Our target is a nucleotidyl transferase of the AbiEii/AbiGii toxin family from Spirochaetota, possibly just one domain of it: MDFKQVLSLFIIDLNNHKIDYGLIGGFAMGLLGLNRSTVDLDFLINIDDISKVKNFLINIGYELLYESENVLQFVSPLSDFGEIDIIVAKREISLTMLKNIQKFTILNNSVEINVLSPEDIIGLKLQAIKNDKEREVIDLNDIKFLIKNHRLNLDKIKEYAKILNMKSYIDTIIEDVHNEN

Our starting design is a 70-residue minibinder: MPYTFEQVEAYIRRGEYSDANFELILIARHGDGADRARARRYMPVFLRLYRDEPDLTPEQFLRRLKREAA

Folding the sequences together gives this model.
Amino acid sequence: MDFKQVLSLFIIDLNNHKIDYGLIGGFAMGLLGLNRSTVDLDFLINIDDISKVKNFLINIGYELLYESENVLQFVSPLSDFGEIDIIVAKREISLTMLKNIQKFTILNNSVEINVLSPEDIIGLKLQAIKNDKEREVIDLNDIKFLIKNHRLNLDKIKEYAKILNMKSYIDTIIEDVHNEN
Amino acid sequence: MPYTFEQVEAYIRRGEYSDANFELILIARHGDGADRARARRYMPVFLRLYRDEPDLTPEQFLRRLKREAA
């Protein structure tokens, strides 16, 4: 399957079954204006919908490679999106992110896709940097791009950073972006 | 229905495995009950043969697919 075929089958299944989801990761960054090559799709999905989504992916030729209580990874050697990753939304913070989605149209306005807000994407990227410092190489650049190019609720971003004990980290980033012309 | 197992086999014989797989998926979504059930048996076998046995000829692939998904 090419990129268009994967999106046409999978996103339509998500929407038709009213799945509580939001696009994240590199493809979401592309829709938000930072284009980079990606062959993966990444989603935040409500825990209550995980069993349905597993079936949708199997029915379009993906195999479950890895599953934990927090993450599922699906792969296909016959798809241009060779990997589809799911973060399971089960805690109040992540479930609230799913209430603040933005809607985009893709494939010449033929498909509507839910995307996490830039503030919530930043929250997830701060968590990723905290968990794995090597993520900072890419995720810091993504955070700076979003702060620079979008009108963001900075108080929300600071609250995520406070929860993660990263308040000075985010304060430095915001100052750096505002001092750049 | 425009999607057929005859077309799946034709794609395989041409070495067009991505098109064959997509045809098979569309049979599984839009076929009648018997065709959907057959397509769902074929899909995991197709993927395994493609991934794990890259040296199969198209005719060997098709023979294995039919036998193992039967």

The site on the target combines a helical surface, including Q5, L9, D13 and I60, with a loop carrying P77 and L78 and a strand carrying E63. The binder's second helix presents N21, F22, I25 and R29 to this site, and its third presents M43, F46, L47, Y50 and R51. Every structure and binding outcome here is computed rather than measured. Each variant is made from the best design so far, which we call the parent, and compared with it.

Upon mutating I to T at position 25, the complex is predicted to form far less readily. In the parent, I25 rests against the target's M1 and I60, whereas the variant finds no reliable placement. Threonine is smaller and more polar, so it probably covers this greasy patch poorly. We keep I25.

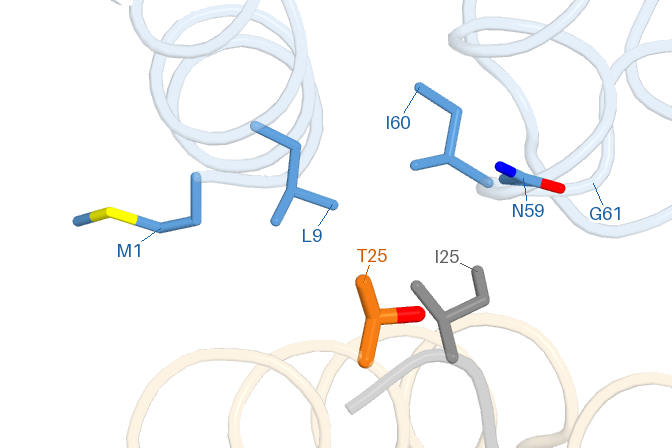
I to T at position 25 near the target's M1, L9 and I60, with the old side chain gray, the new one orange and target residues blue. Here and below, any dashes link polar atoms that lie close in one sampled model; only those that persist from model to model count as bonds in the text.

The sequence containing M to S at position 1 is predicted to bind more tightly. Neither residue makes lasting contact with the target from this terminal loop, so the contacts don't explain the gain. The S1 variant becomes the parent.

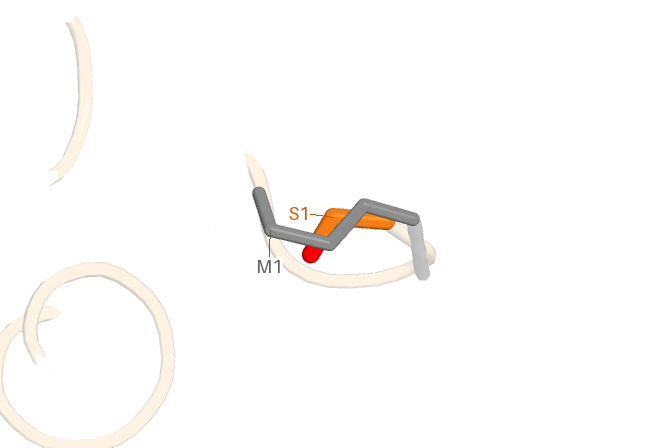
M to S at position 1, with no target residue close enough to draw.

Now we look at F to M at position 22, and the prediction is reduced binding. F22, on the second helix, lies against the target's M1 and Q5; with methionine, the binding arrangement is uncertain. This parent may rely on the rigid ring to steady it. F22 stays.

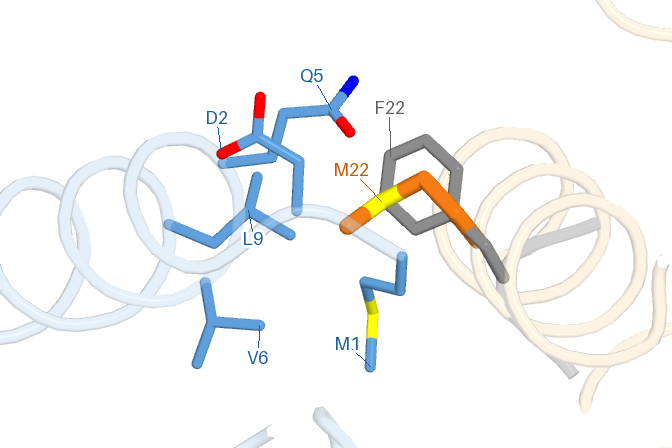
F to M at position 22, beside the target's M1, Q5 and L9.

With L to K at position 47 and R to Y at position 51, the complex is expected to form much less readily. On the parent's third helix, L47 touches the target's G61, E63 and P77, while R51 touches P77 and forms a salt bridge with E63. The variant has no dependable docking. It puts charge at a nonpolar position and removes it from a paired one, but we can't apportion the blame. Neither mutation is kept.

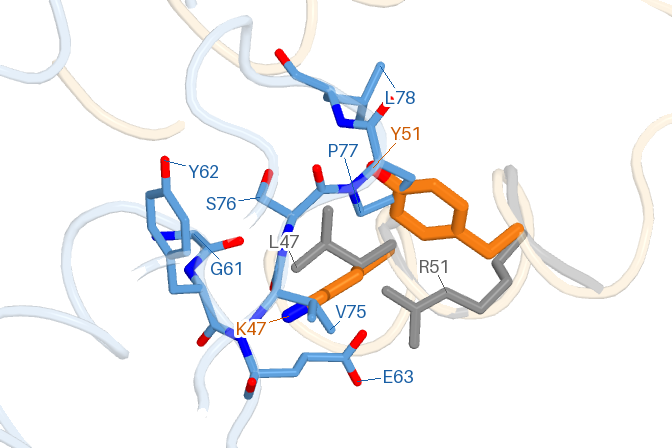
L to K at position 47 and R to Y at position 51, laid onto the parent's pose near the target's G61, E63 and P77.

The variant containing F to P at position 22 is modelled to bind far more loosely. The ring's contacts with the target's M1 and Q5 give way to an unresolved interface. Proline lacks the backbone hydrogen that a helix needs, so it likely distorts the helix too. The parent stands.

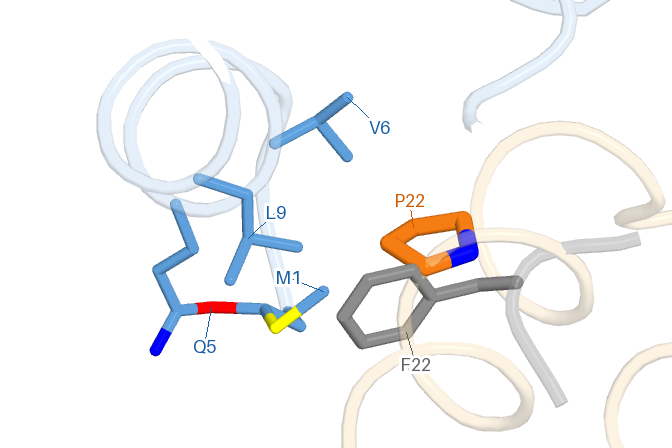
F to P at position 22, near the target's M1, Q5 and L9.

For F to W at position 22 together with F to N at position 46, the predicted call is sharply reduced binding. The parent's F22 meets the target's M1 and Q5, and F46, on the third helix, meets L78. No trustworthy complex emerges for the variant. Tryptophan could be too bulky, asparagine too polar, or both. We drop the pair.

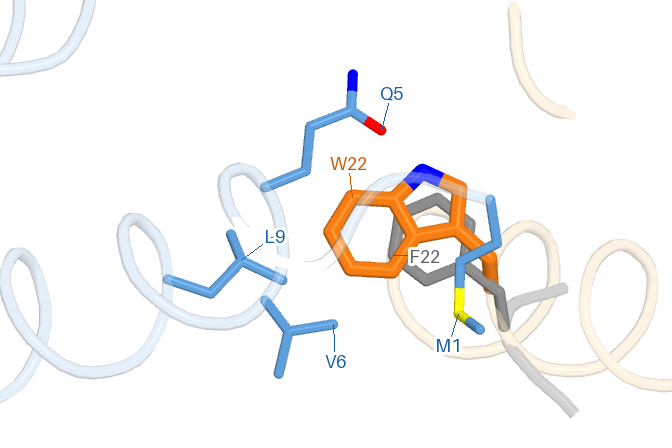
F to W at position 22, one of this variant's mutations, near the target's M1, Q5 and L9.

Upon changing R to Q at position 29, the computed complex forms far less readily. R29, on the second helix, lies along the target's L9 and forms a salt bridge with D13. Glutamine is shorter and neutral, and the variant's position is left in doubt, suggesting that the charge pair helps anchor the binder. R29 stays.

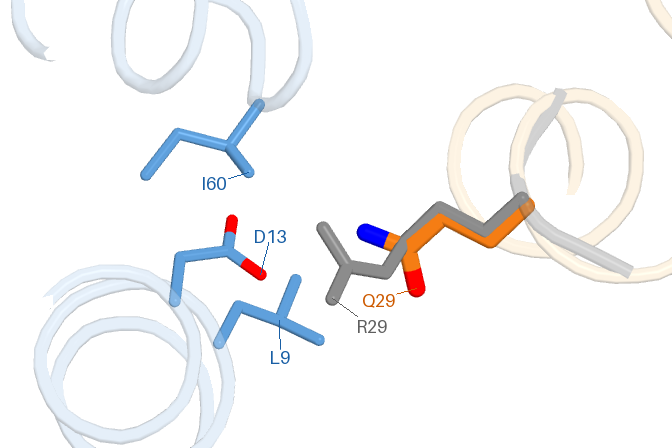
R to Q at position 29, laid onto the parent's pose by the target's L9, D13 and I60.

The sequence containing F to M at position 22 and R to H at position 29 is predicted to bind much more loosely. It has no secure placement to replace F22's contacts with the target's M1 and Q5, or R29's with L9 and D13. M22 alone cost less in this same parent, so histidine, short and mostly uncharged, probably adds to the loss. Neither is carried forward.

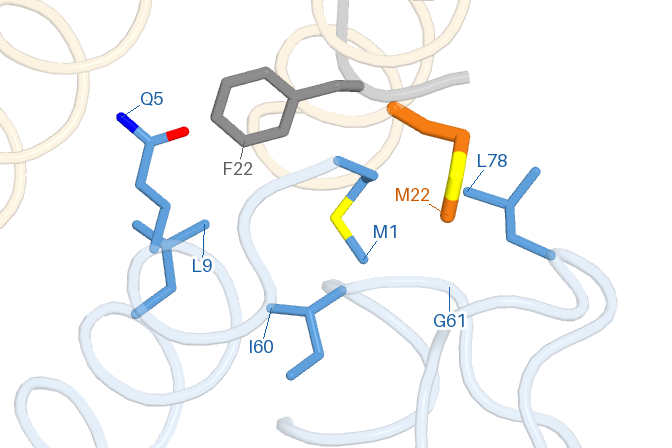
F to M at position 22, one of this variant's mutations, with the target's M1, Q5 and L9 among the residues drawn.

Turning to Y to G at position 50, we get a prediction of greatly reduced binding. Y50 reaches from the third helix to the target's P77 and L78, and without it no convincing arrangement appears. Aromatic rings sit well against proline; glycine offers no side chain and may also loosen the helix. We retain Y50.

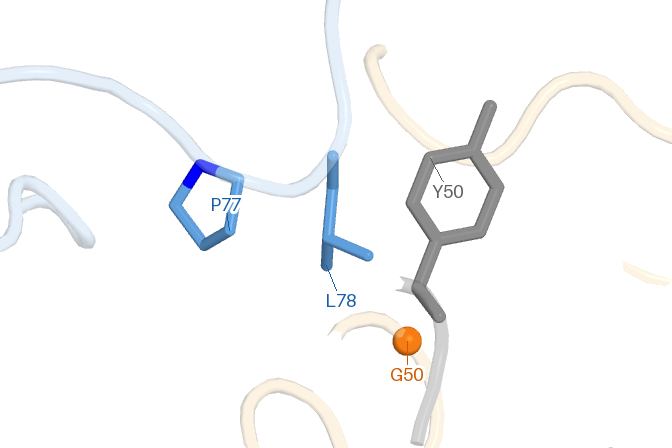
Y to G at position 50, facing the target's P77 and L78.

Upon mutating Y to V at position 50, the complex is predicted to form less readily. Valine still touches the target's P77 and L78, and the binder's I25 and L47 pick up L9 and L78, respectively. Since the loss is milder than with glycine, a small nonpolar group seems to replace part of what the broad ring provides. The parent is unchanged.

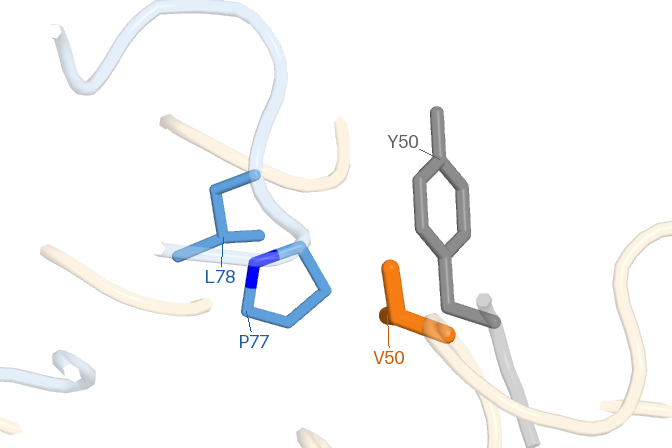
Y to V at position 50, next to the target's P77 and L78.

The variant containing N to Y at position 21 is predicted to bind far more tightly. N21, on the second helix, touches only the target's L78. Tyrosine nestles among I60, L78 and F81 and hydrogen-bonds to the backbone of I60. The binder's I25 also gains the target's L9, and L47 gains L78. Tyrosine plausibly suits this spot because its ring covers nonpolar surface while its hydroxyl can find a polar partner. This is our new parent.

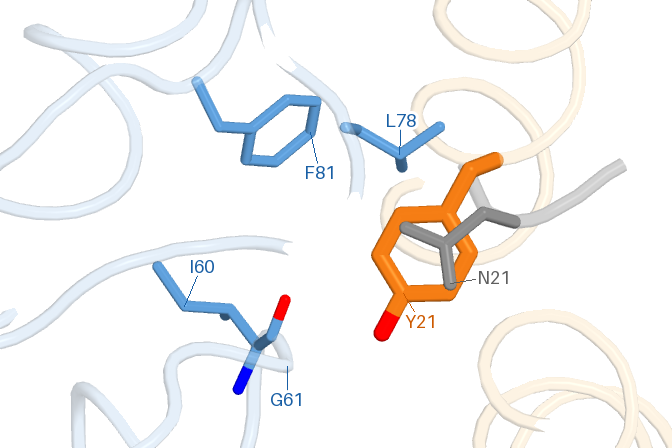
N to Y at position 21, among the target's I60, G61, L78 and F81.

Here is F to R at position 22, where the predicted call is essentially no change in binding. Arginine touches the target's M1, Q5 and L9, just as F22 now does, presumably using its long hydrocarbon stem. The binder's L26 gains contact with L9, while its D19 loses a hydrogen bond to the backbone of the target's M1. With Y21 present, a ring at 22 appears dispensable. Nothing is gained, so F22 remains.

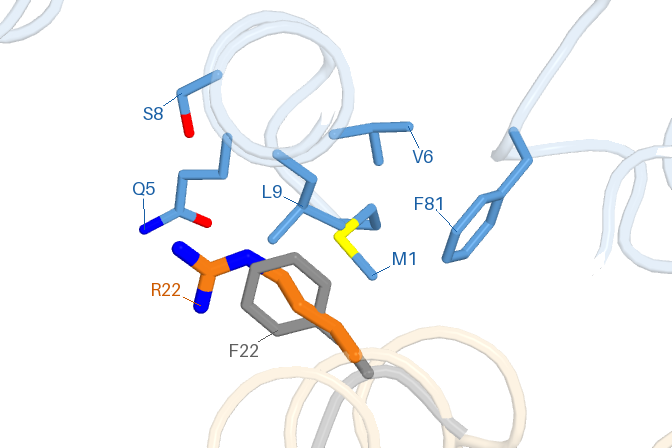
F to R at position 22, near the target's M1, Q5 and L9.

With L to R at position 47, the modelled complex forms far less readily. L47 touches the target's G61 and L78; arginine keeps G61 but trades L78 for P77, and the binder's M43 gains I60. No salt bridge forms from R47 to the nearby E63. An unpaired charge replacing a leucine-to-leucine contact may be the cost, consistent with the earlier lysine-containing variant. L47 stays.

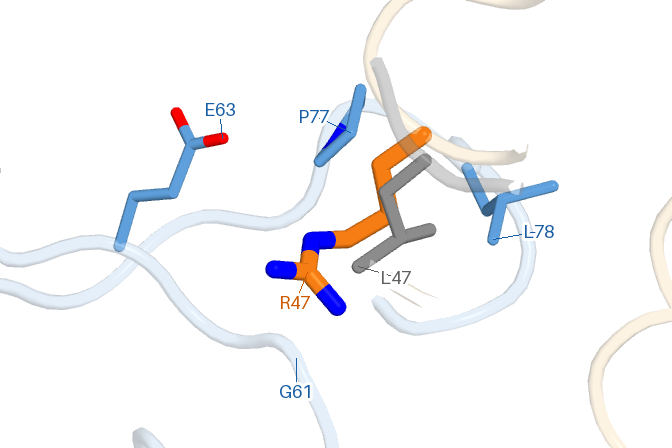
L to R at position 47, near the target's G61, E63, P77 and L78.

The sequence containing F to M at position 22 and I to L at position 25 is expected to bind more tightly. M22 keeps the target's Q5 and L9 but lets go of M1, and L25 meets L9, I60 and F81, as I25 did. The contacts alone don't explain the gain, though both new residues favor helices and may fit more comfortably. M22 was unfavorable earlier, but that was without Y21 or L25, so we can't credit either mutation alone. Both enter the parent.

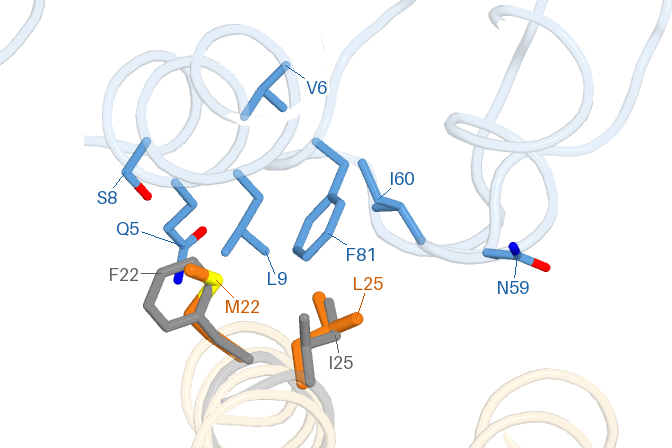
F to M at position 22 and I to L at position 25, against the target's Q5, L9, I60 and F81.

We look at L to P at position 25, and the prediction is much weaker binding. L25 sits against the target's L9, I60 and F81, while the proline variant cannot be placed with confidence. It probably both underfills this patch and bends the helix. We keep L25.

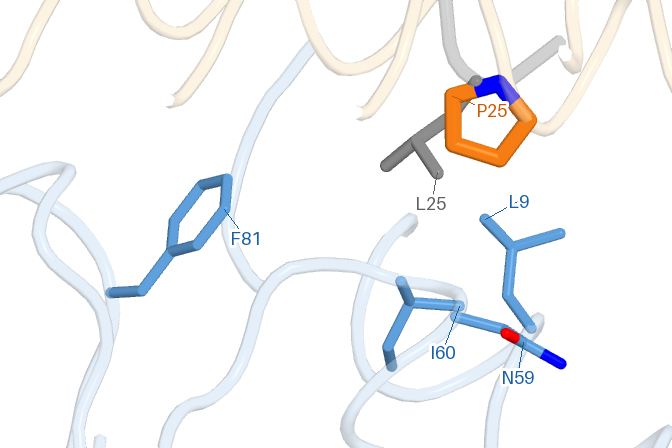
L to P at position 25, near the target's L9, I60 and F81.

The best design overall carries S1, Y21, M22 and L25, has a confidently modelled interface, and is predicted to bind far better than the start: SPYTFEQVEAYIRRGEYSDAYMELLLIARHGDGADRARARRYMPVFLRLYRDEPDLTPEQFLRRLKREAA

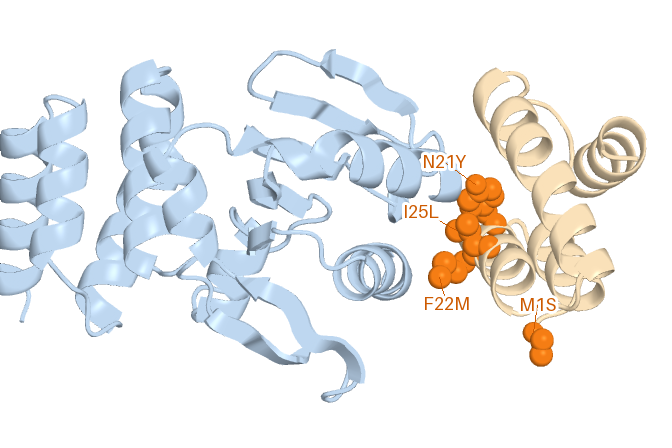
The whole final complex, with the target pale blue, the binder pale orange and the side chains that differ from the start as orange spheres.

So what does this target want? The predictions favor a nonpolar center covering its L9, I60, L78 and F81. On the binder's second helix, that means tyrosine at 21, which also bonds to the target's backbone, and leucine or isoleucine at 25. Position 22 accepts several long side chains once Y21 is present, with methionine tested there only alongside L25. On the third helix, leucine at 47 and tyrosine at 50 cover the target's P77 and L78.

Around that center, the predictions favor arginine at 29 for the target's D13. Arginine at 51 pairs with E63, although it is never tested alone. They argue against proline in the second helix, a small polar residue at 25, loss of the charge at 29, positive charge at 47 and a small side chain at 50.